Designing a minibinder against a Thermotoga FlgN family protein

Target, a FlgN family protein from Thermotoga: MREELKRVLTEKIRLMENMRNLLEEELEAIVNKDFERLESILPHIEELSVSMETCNEILKSSLESHGNGTKLIDLLEIYKDDEEMLSELRSFFETLNKLVFEIEKLKQAIGFHLNYIDFVFNLQRNELTYNRNGSFDRDGPSMFTGRS

Starting binder: MTKIQKIAKILFFQAKILDKHIFAYIDFDSELGKKIKKAADEANKLEDQWAMNGFKGPPPEELKEALKKLRDLLKEYFKKL

This is the structural model for those sequences.
């Protein structure tokens, strides 16, 4: 129980750090308008996300073994006399917090690029006006071209 | 759909997928967690509506406000950890 939990926490920390690195590369590609690089990074993020999801299921199972409805924050009290486990939990929370901020940065960059890129494109198309009612195309969001 | 629009769609969808890794650690029974759930549901609804229109035009102002609200709540939640 303790050893499996520690192993899963260490693995999740590693996966989250790898995700942070990939997201920073993606943010850099957005800033540099390197769309080819953006496309090349996408499969790596997807693969890592799958690994993170598998790790989440193992962590969820490990939490349930500590009592029904046990949350990750509850482990700080459960292991309050275990300095090694507390250090691992603090490292996990610190890494999680950094990942949250990284995803927030990505959402802000996407929000900016959706507004800015689409706005510039509409100006080039219309020149003087954009019309809120001009969007009747039926292509749909599922027209993802993906390279697989 | 232009190349820029396709890339923006991919990035936006990817950010939505990454949210599930965040939500795995939220206690939705807490007061703040309940607010996050409600804000996430609102943002998802507006997002789906914009996606049904093919991401055409600027994002709706209501969607931008909903995403900002959700982001602020998530920031508050994880600041306490």
């Amino acid at each position: 129980m303790r050893e499996e939990l520690k192993r899963v926490l260490t693995e999740k920390i590693r996966l989250m750090e790898n995700m942070r690195n990939l997201l920073e590369e993606e943010l850099e590609a957005i800033v540099n308008k390197d769309f080819e690089r953006l496309e090349s990074i996408l499969p790596h993020i997807e693969e890592l996300s799958v690994s993170m999801e598998t790790c989440n299921e193992i962590l969820k199972s490990s939490l349930e073994s500590h009592g029904n409805g046990t949350k990750l924050i509850d482990l700080l009290e459960i292991y309050k006399d275990d300095e090694e486990m507390l250090s691992e939990l603090r490292s996990f929370f610190e890494t999680l917090n950094k990942l949250v901020f990284e995803i927030e940065k990505l959402k802000q960059a996407i929000g900016f690029h959706l507004n800015y890129i689409d706005f510039v494109f509409n100006l080039q198309r219309n020149e003087l006006t954009y019309n809120r009612n001009g969007s009747f195309d039926r292509d749909g969001p599922s027209m993802f071209t993906g390279r697989s | 759909m232009t190349k820029i629009q396709k890339i923006a769609k991919i990035l936006f969808f990817q950010a939505k997928i990454l949210d599930k890794h965040i939500f795995a650690y939220i206690d939705f029974d807490s007061e703040l967690g309940k607010k996050i759930k409600k804000a996430a549901d609102e943002a998802n609804k507006l997002e789906d509506q914009w996606a049904m229109n093919g991401f055409k035009g600027p994002p709706p102002e209501e969607l931008k406000e909903a995403l900002k609200k959700l982001r602020d709540l998530l920031k508050e939640y994880f600041k306490k950890l």

Nothing here is measured: all structures and effects on binding are computed predictions.

Variant 1. The swap A8→K, in the binder's first helix, leaves predicted binding about level with the starting design, our first reference. Lysine lies against target L114 just as alanine does, and although the binder shifts, the added charge finds no partner. The reference stays.

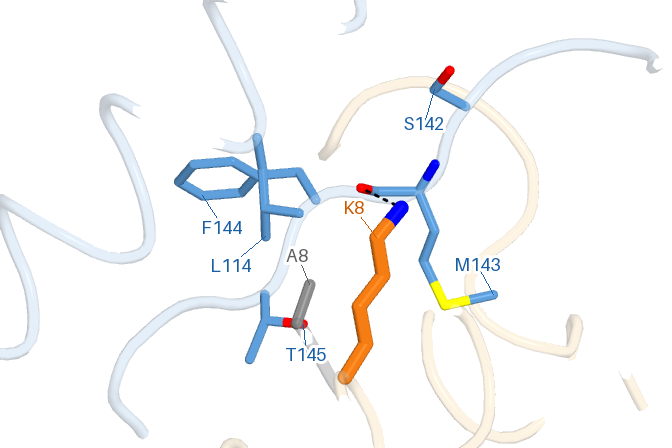
A8→K near target L114, with the old side chain in gray, the new one in orange and target residues in blue. Only one of the repeated predictions is pictured each time, with dashes for its possible hydrogen bonds; the description keeps to bonds found in a majority of the models.

Variant 2. Combining D19→F in the first helix with D27→F in a loop gives a far poorer predicted binder. In the reference, D19 forms a salt bridge with target K107, while D27 only grazes target K71. The variant cannot be placed reliably, so its contacts are unknown. Losing the bridge is a plausible cause, though neither swap is tested alone. Both are dropped.

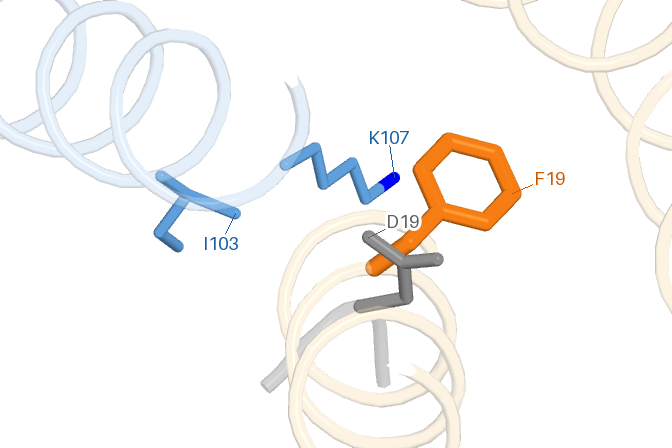
D19→F overlaid on the reference pose, beside target I103 and K107.

Variant 3. I10→K and H21→D, both in the first helix, make a better predicted binder. K10 keeps the contact with target L42. H21 hydrogen-bonds to target S49 and N56 and rests against M52 and E53; D21 retains the N56 bond and forms a salt bridge with target K12. That charge pairing may explain the gain, but the swaps come together, and both enter the new reference.

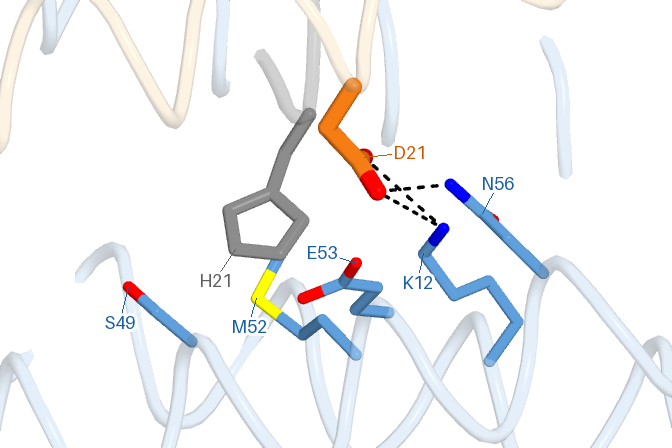
H21→D among target K12, S49, M52, E53 and N56.

Variant 4. With the loop swap P58→E, the design is a poorer predicted binder. Neither residue touches the target steadily, so local contacts do not explain this. Elsewhere, binder Q14 loses target E46, perhaps an indirect effect of removing a rigid proline. The reference keeps P58.

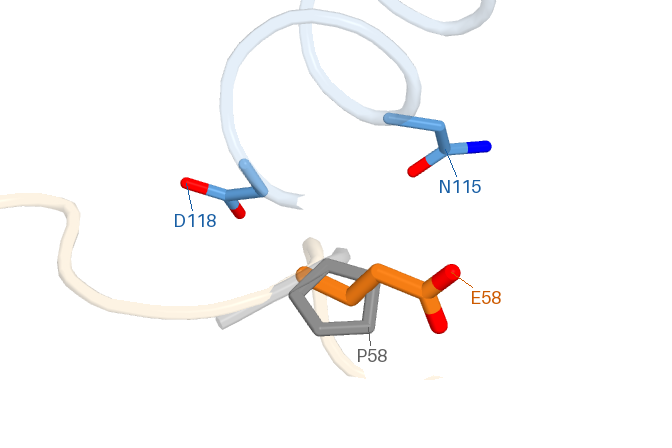
P58→E near target N115 and D118, with the old binder overlaid on the new pose.

Variant 5. L18→V in the first helix and R71→V in the third yield a poorer predicted binder. V18 keeps target M19 and I103 and picks up L99, but no longer reaches L23 or M52. V71 meets target F101 and E104 as arginine does, without a charge to complement the glutamate. Either loss could matter, and neither swap is kept.

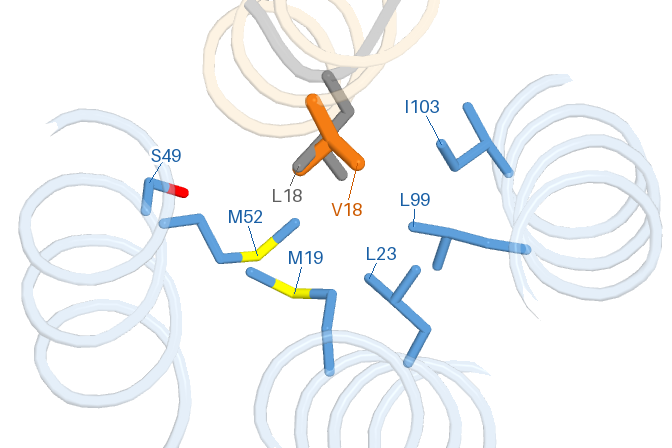
L18→V among target M19, L23, M52, L99 and I103.

Variant 6. Pairing I4→Q in the first helix with F78→L in the third produces a poorer predicted binder. Position 4 keeps target F35 but loses L114 and I117, position 78 loses target L96, and the binder shifts. These greasy patches probably prefer the original nonpolar bulk, which the reference retains.

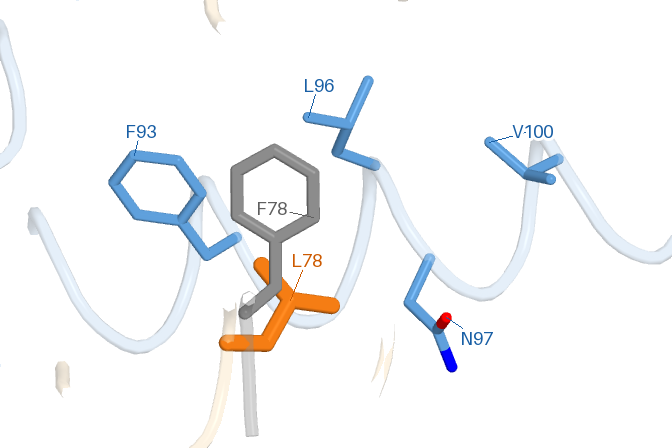
F78→L beside target F93, L96, N97 and V100.

Variant 7. A lone swap in the third helix, K75→Q, gives a better predicted binder. Both side chains rest against target N97, so the contacts offer no clear reason; a neutral amide may simply suit the asparagine better. This becomes the reference.

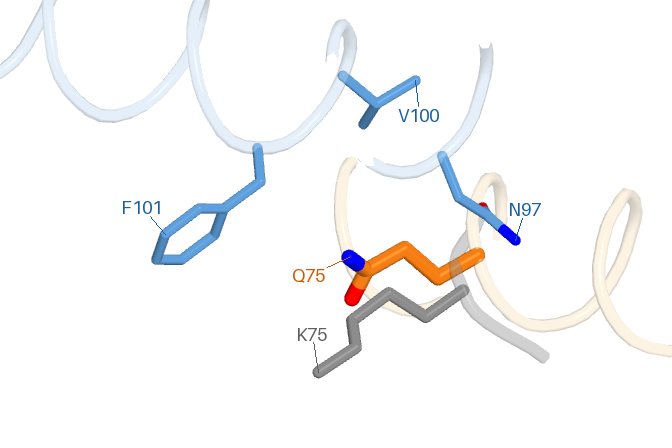
K75→Q beside target N97, V100 and F101.

Variant 8. K3→R in the first helix and D27→S in a loop make neither a better nor a poorer predicted binder. R3 turns a glancing contact with target E39 into a salt bridge, while S27 gives up target K71 and only brushes I73. Gains and losses may cancel, and the reference stands.

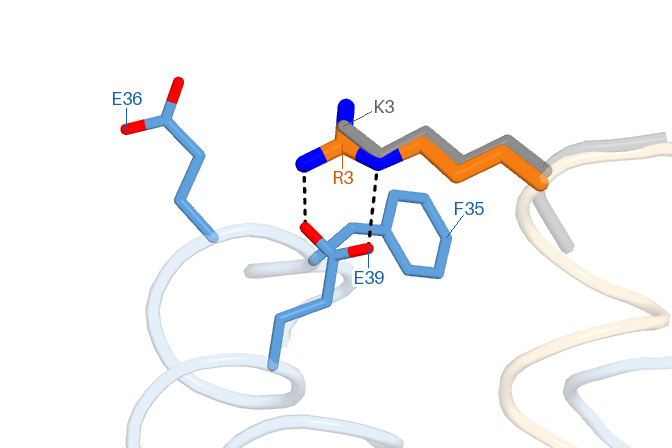
K3→R near target F35, E36 and E39.

Variant 9. A15→G in the first helix, together with Q75→E in the third, results in a far poorer predicted binder. Position 15 nearly loses target K107, position 75 nearly loses target N97, and the binder moves. Glycine removes a side chain and tends to loosen helices, while glutamate adds an unpartnered charge. Either could be responsible, and both are discarded.

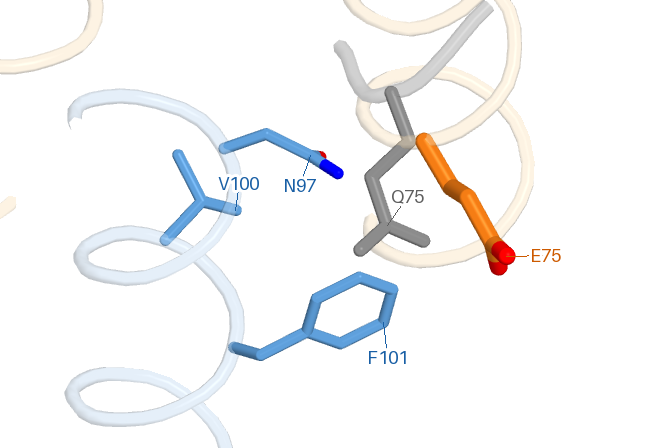
Q75→E near target N97, V100 and F101.

Variant 10. The third-helix swaps R71→N and K79→T make a poorer predicted binder. N71 still touches target E104 but cannot complement its charge, and T79 loses a faint contact with target N97. Removing positive charge near E104 may be the cost. The reference is unchanged.

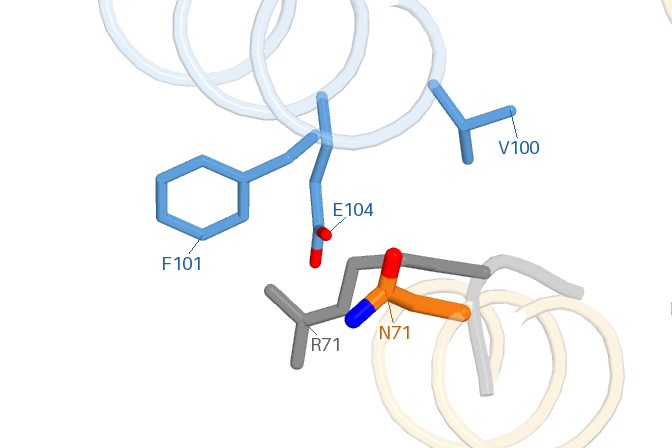
R71→N beside target V100, F101 and E104.

Variant 11. With F55→W and P58→A, both loop swaps, the design is a far poorer predicted binder. The backbone hydrogen bond from position 55 to target N115 disappears, as does the light touch of position 58 on target G111. The binder shifts, and its E47 loses a salt bridge with target K107. The loop may help seat its neighbours; neither swap is retained.

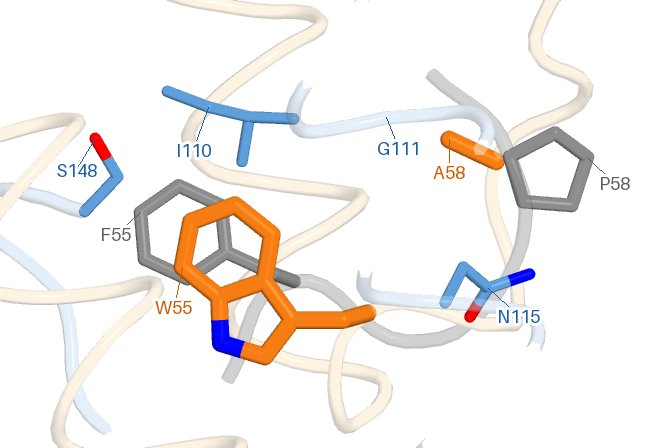
F55→W and P58→A near target I110, G111 and N115.

Variant 12. A15→L in the first helix and R71→K in the third produce a better predicted binder. Where alanine meets only target K107, leucine also reaches L23, I103 and L106, apparently filling spare hydrophobic space. Binder K71 preserves the positive charge beside target E104 and also touches F101. Their separate effects are unknown, and both pass into the reference.

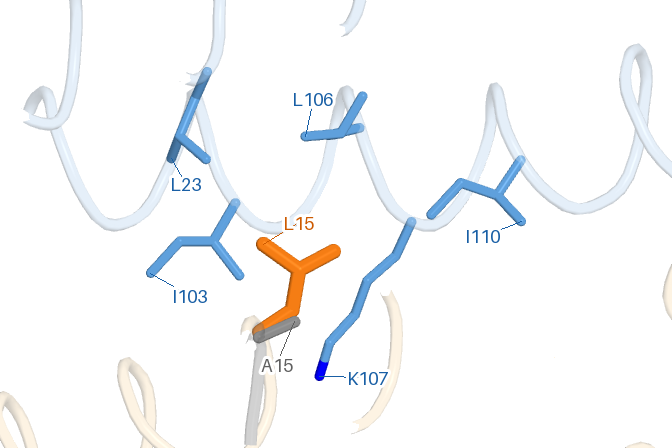
A15→L among target L23, I103, L106, K107 and I110.

Variant 13. Swapping L74→W in the third helix gives a poorer predicted binder. Tryptophan keeps target V100 and adds F101, but the binder shifts, its Q75 loses the hydrogen bond to target N97, and its Y25 leaves target L96. The large ring seems to disturb more than it adds, so L74 stays.

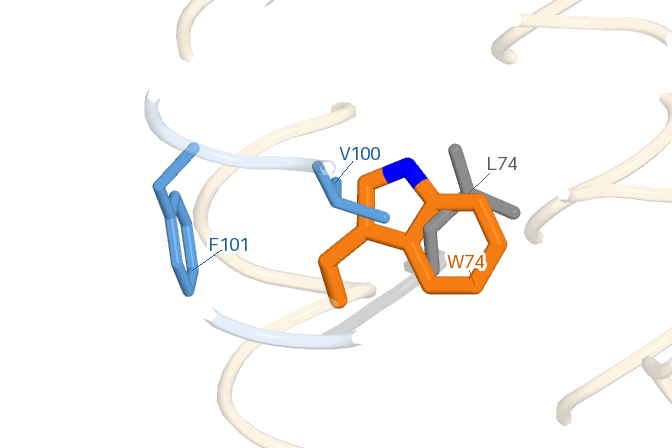
L74→W beside target V100 and F101.

Variant 14. The loop swap P58→E plus L67→W in the third helix makes a far better predicted binder. W67 keeps leucine's contact with target K107 and extends to Q108, while position 58 only skims target N115 before and after. Since P58→E alone hurt predicted binding in an earlier reference, tryptophan is the likelier source, its broad ring suiting those long side chains. Both swaps are carried forward.

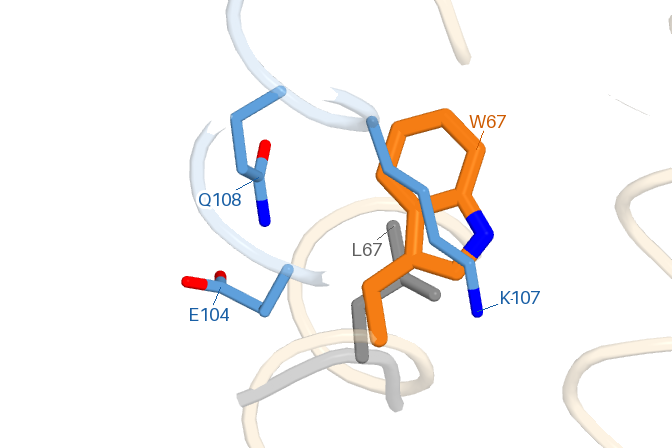
L67→W beside target E104, K107 and Q108.

Variant 15. I22→D, in the first helix, leads to a poorer predicted binder. Aspartate keeps target L99 and V100 and even adds L96, but these neighbours are all nonpolar. Burying a charge among them probably costs more than the extra contact returns. The reference keeps I22.

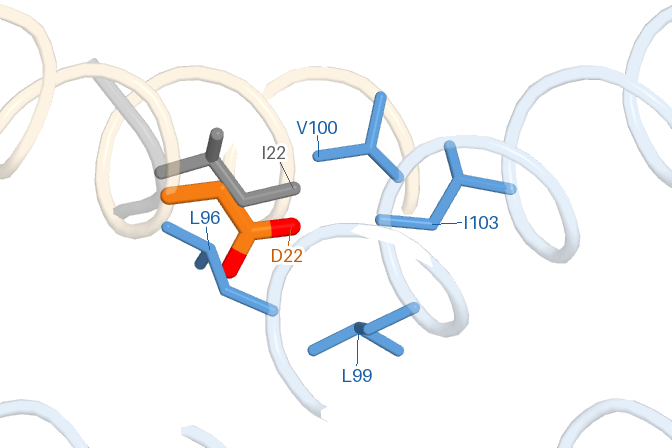
I22→D among target L96, L99, V100 and I103.

Variant 16. F12→Y and A24→K, both in the first helix, give a comparable predicted binder. Y12 still lies on target K107 and I110 and adds hydrogen bonds to the backbone of K107 and G111. K24 settles against target N56, which alanine hardly reaches, and forms a salt bridge with E53, but binder D21 now sits near that same acid. Repulsion and the cost of shedding water may offset the new bonds, and the reference stands.

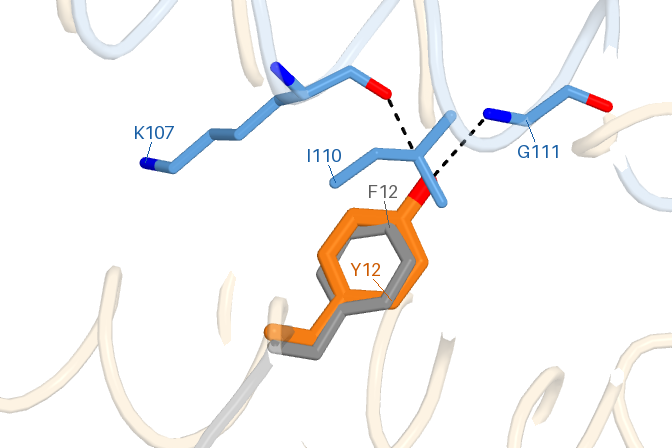
F12→Y beside target K107, I110 and G111.

The best design overall is variant 14, a far better predicted binder than the start, with a confidently modelled interface. It carries I10→K, A15→L, H21→D, P58→E, L67→W, R71→K and K75→Q.

Its sequence: MTKIQKIAKKLFFQLKILDKDIFAYIDFDSELGKKIKKAADEANKLEDQWAMNGFKGEPPEELKEAWKKLKDLLQEYFKKL

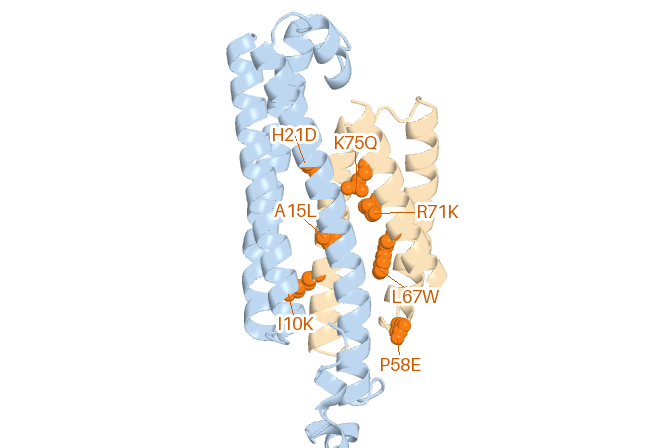
The final complex, with the target in pale blue, the binder in pale orange and side chains changed from the start as orange spheres.

For this target, the predictions favor a first helix with a hydrophobic face: binder I4, I7, L11, L15, L18 and I22, with a ring at 12. Leucine appears to offer useful reach at 15 and 18. Polar groups fit where they have partners, with binder D19 facing target K107, and binder D21 and Y25 engaging target K12 and N56.

On the third helix, they favor tryptophan at 67 against target K107 and Q108, a positive residue at 71 near target E104, leucine at 74 on target V100, glutamine at 75 for target N97, and phenylalanine at 78 on target L96. Several of these preferences rest on paired swaps and remain inferences.

The predictions argue against an acid at binder position 22 or tryptophan at 74 and, less directly, against shrinking the hydrophobic side chains, replacing D19 or disturbing the loop around F55. Extra salt bridges from positions 3 and 24 bring no predicted gain in the combinations tried.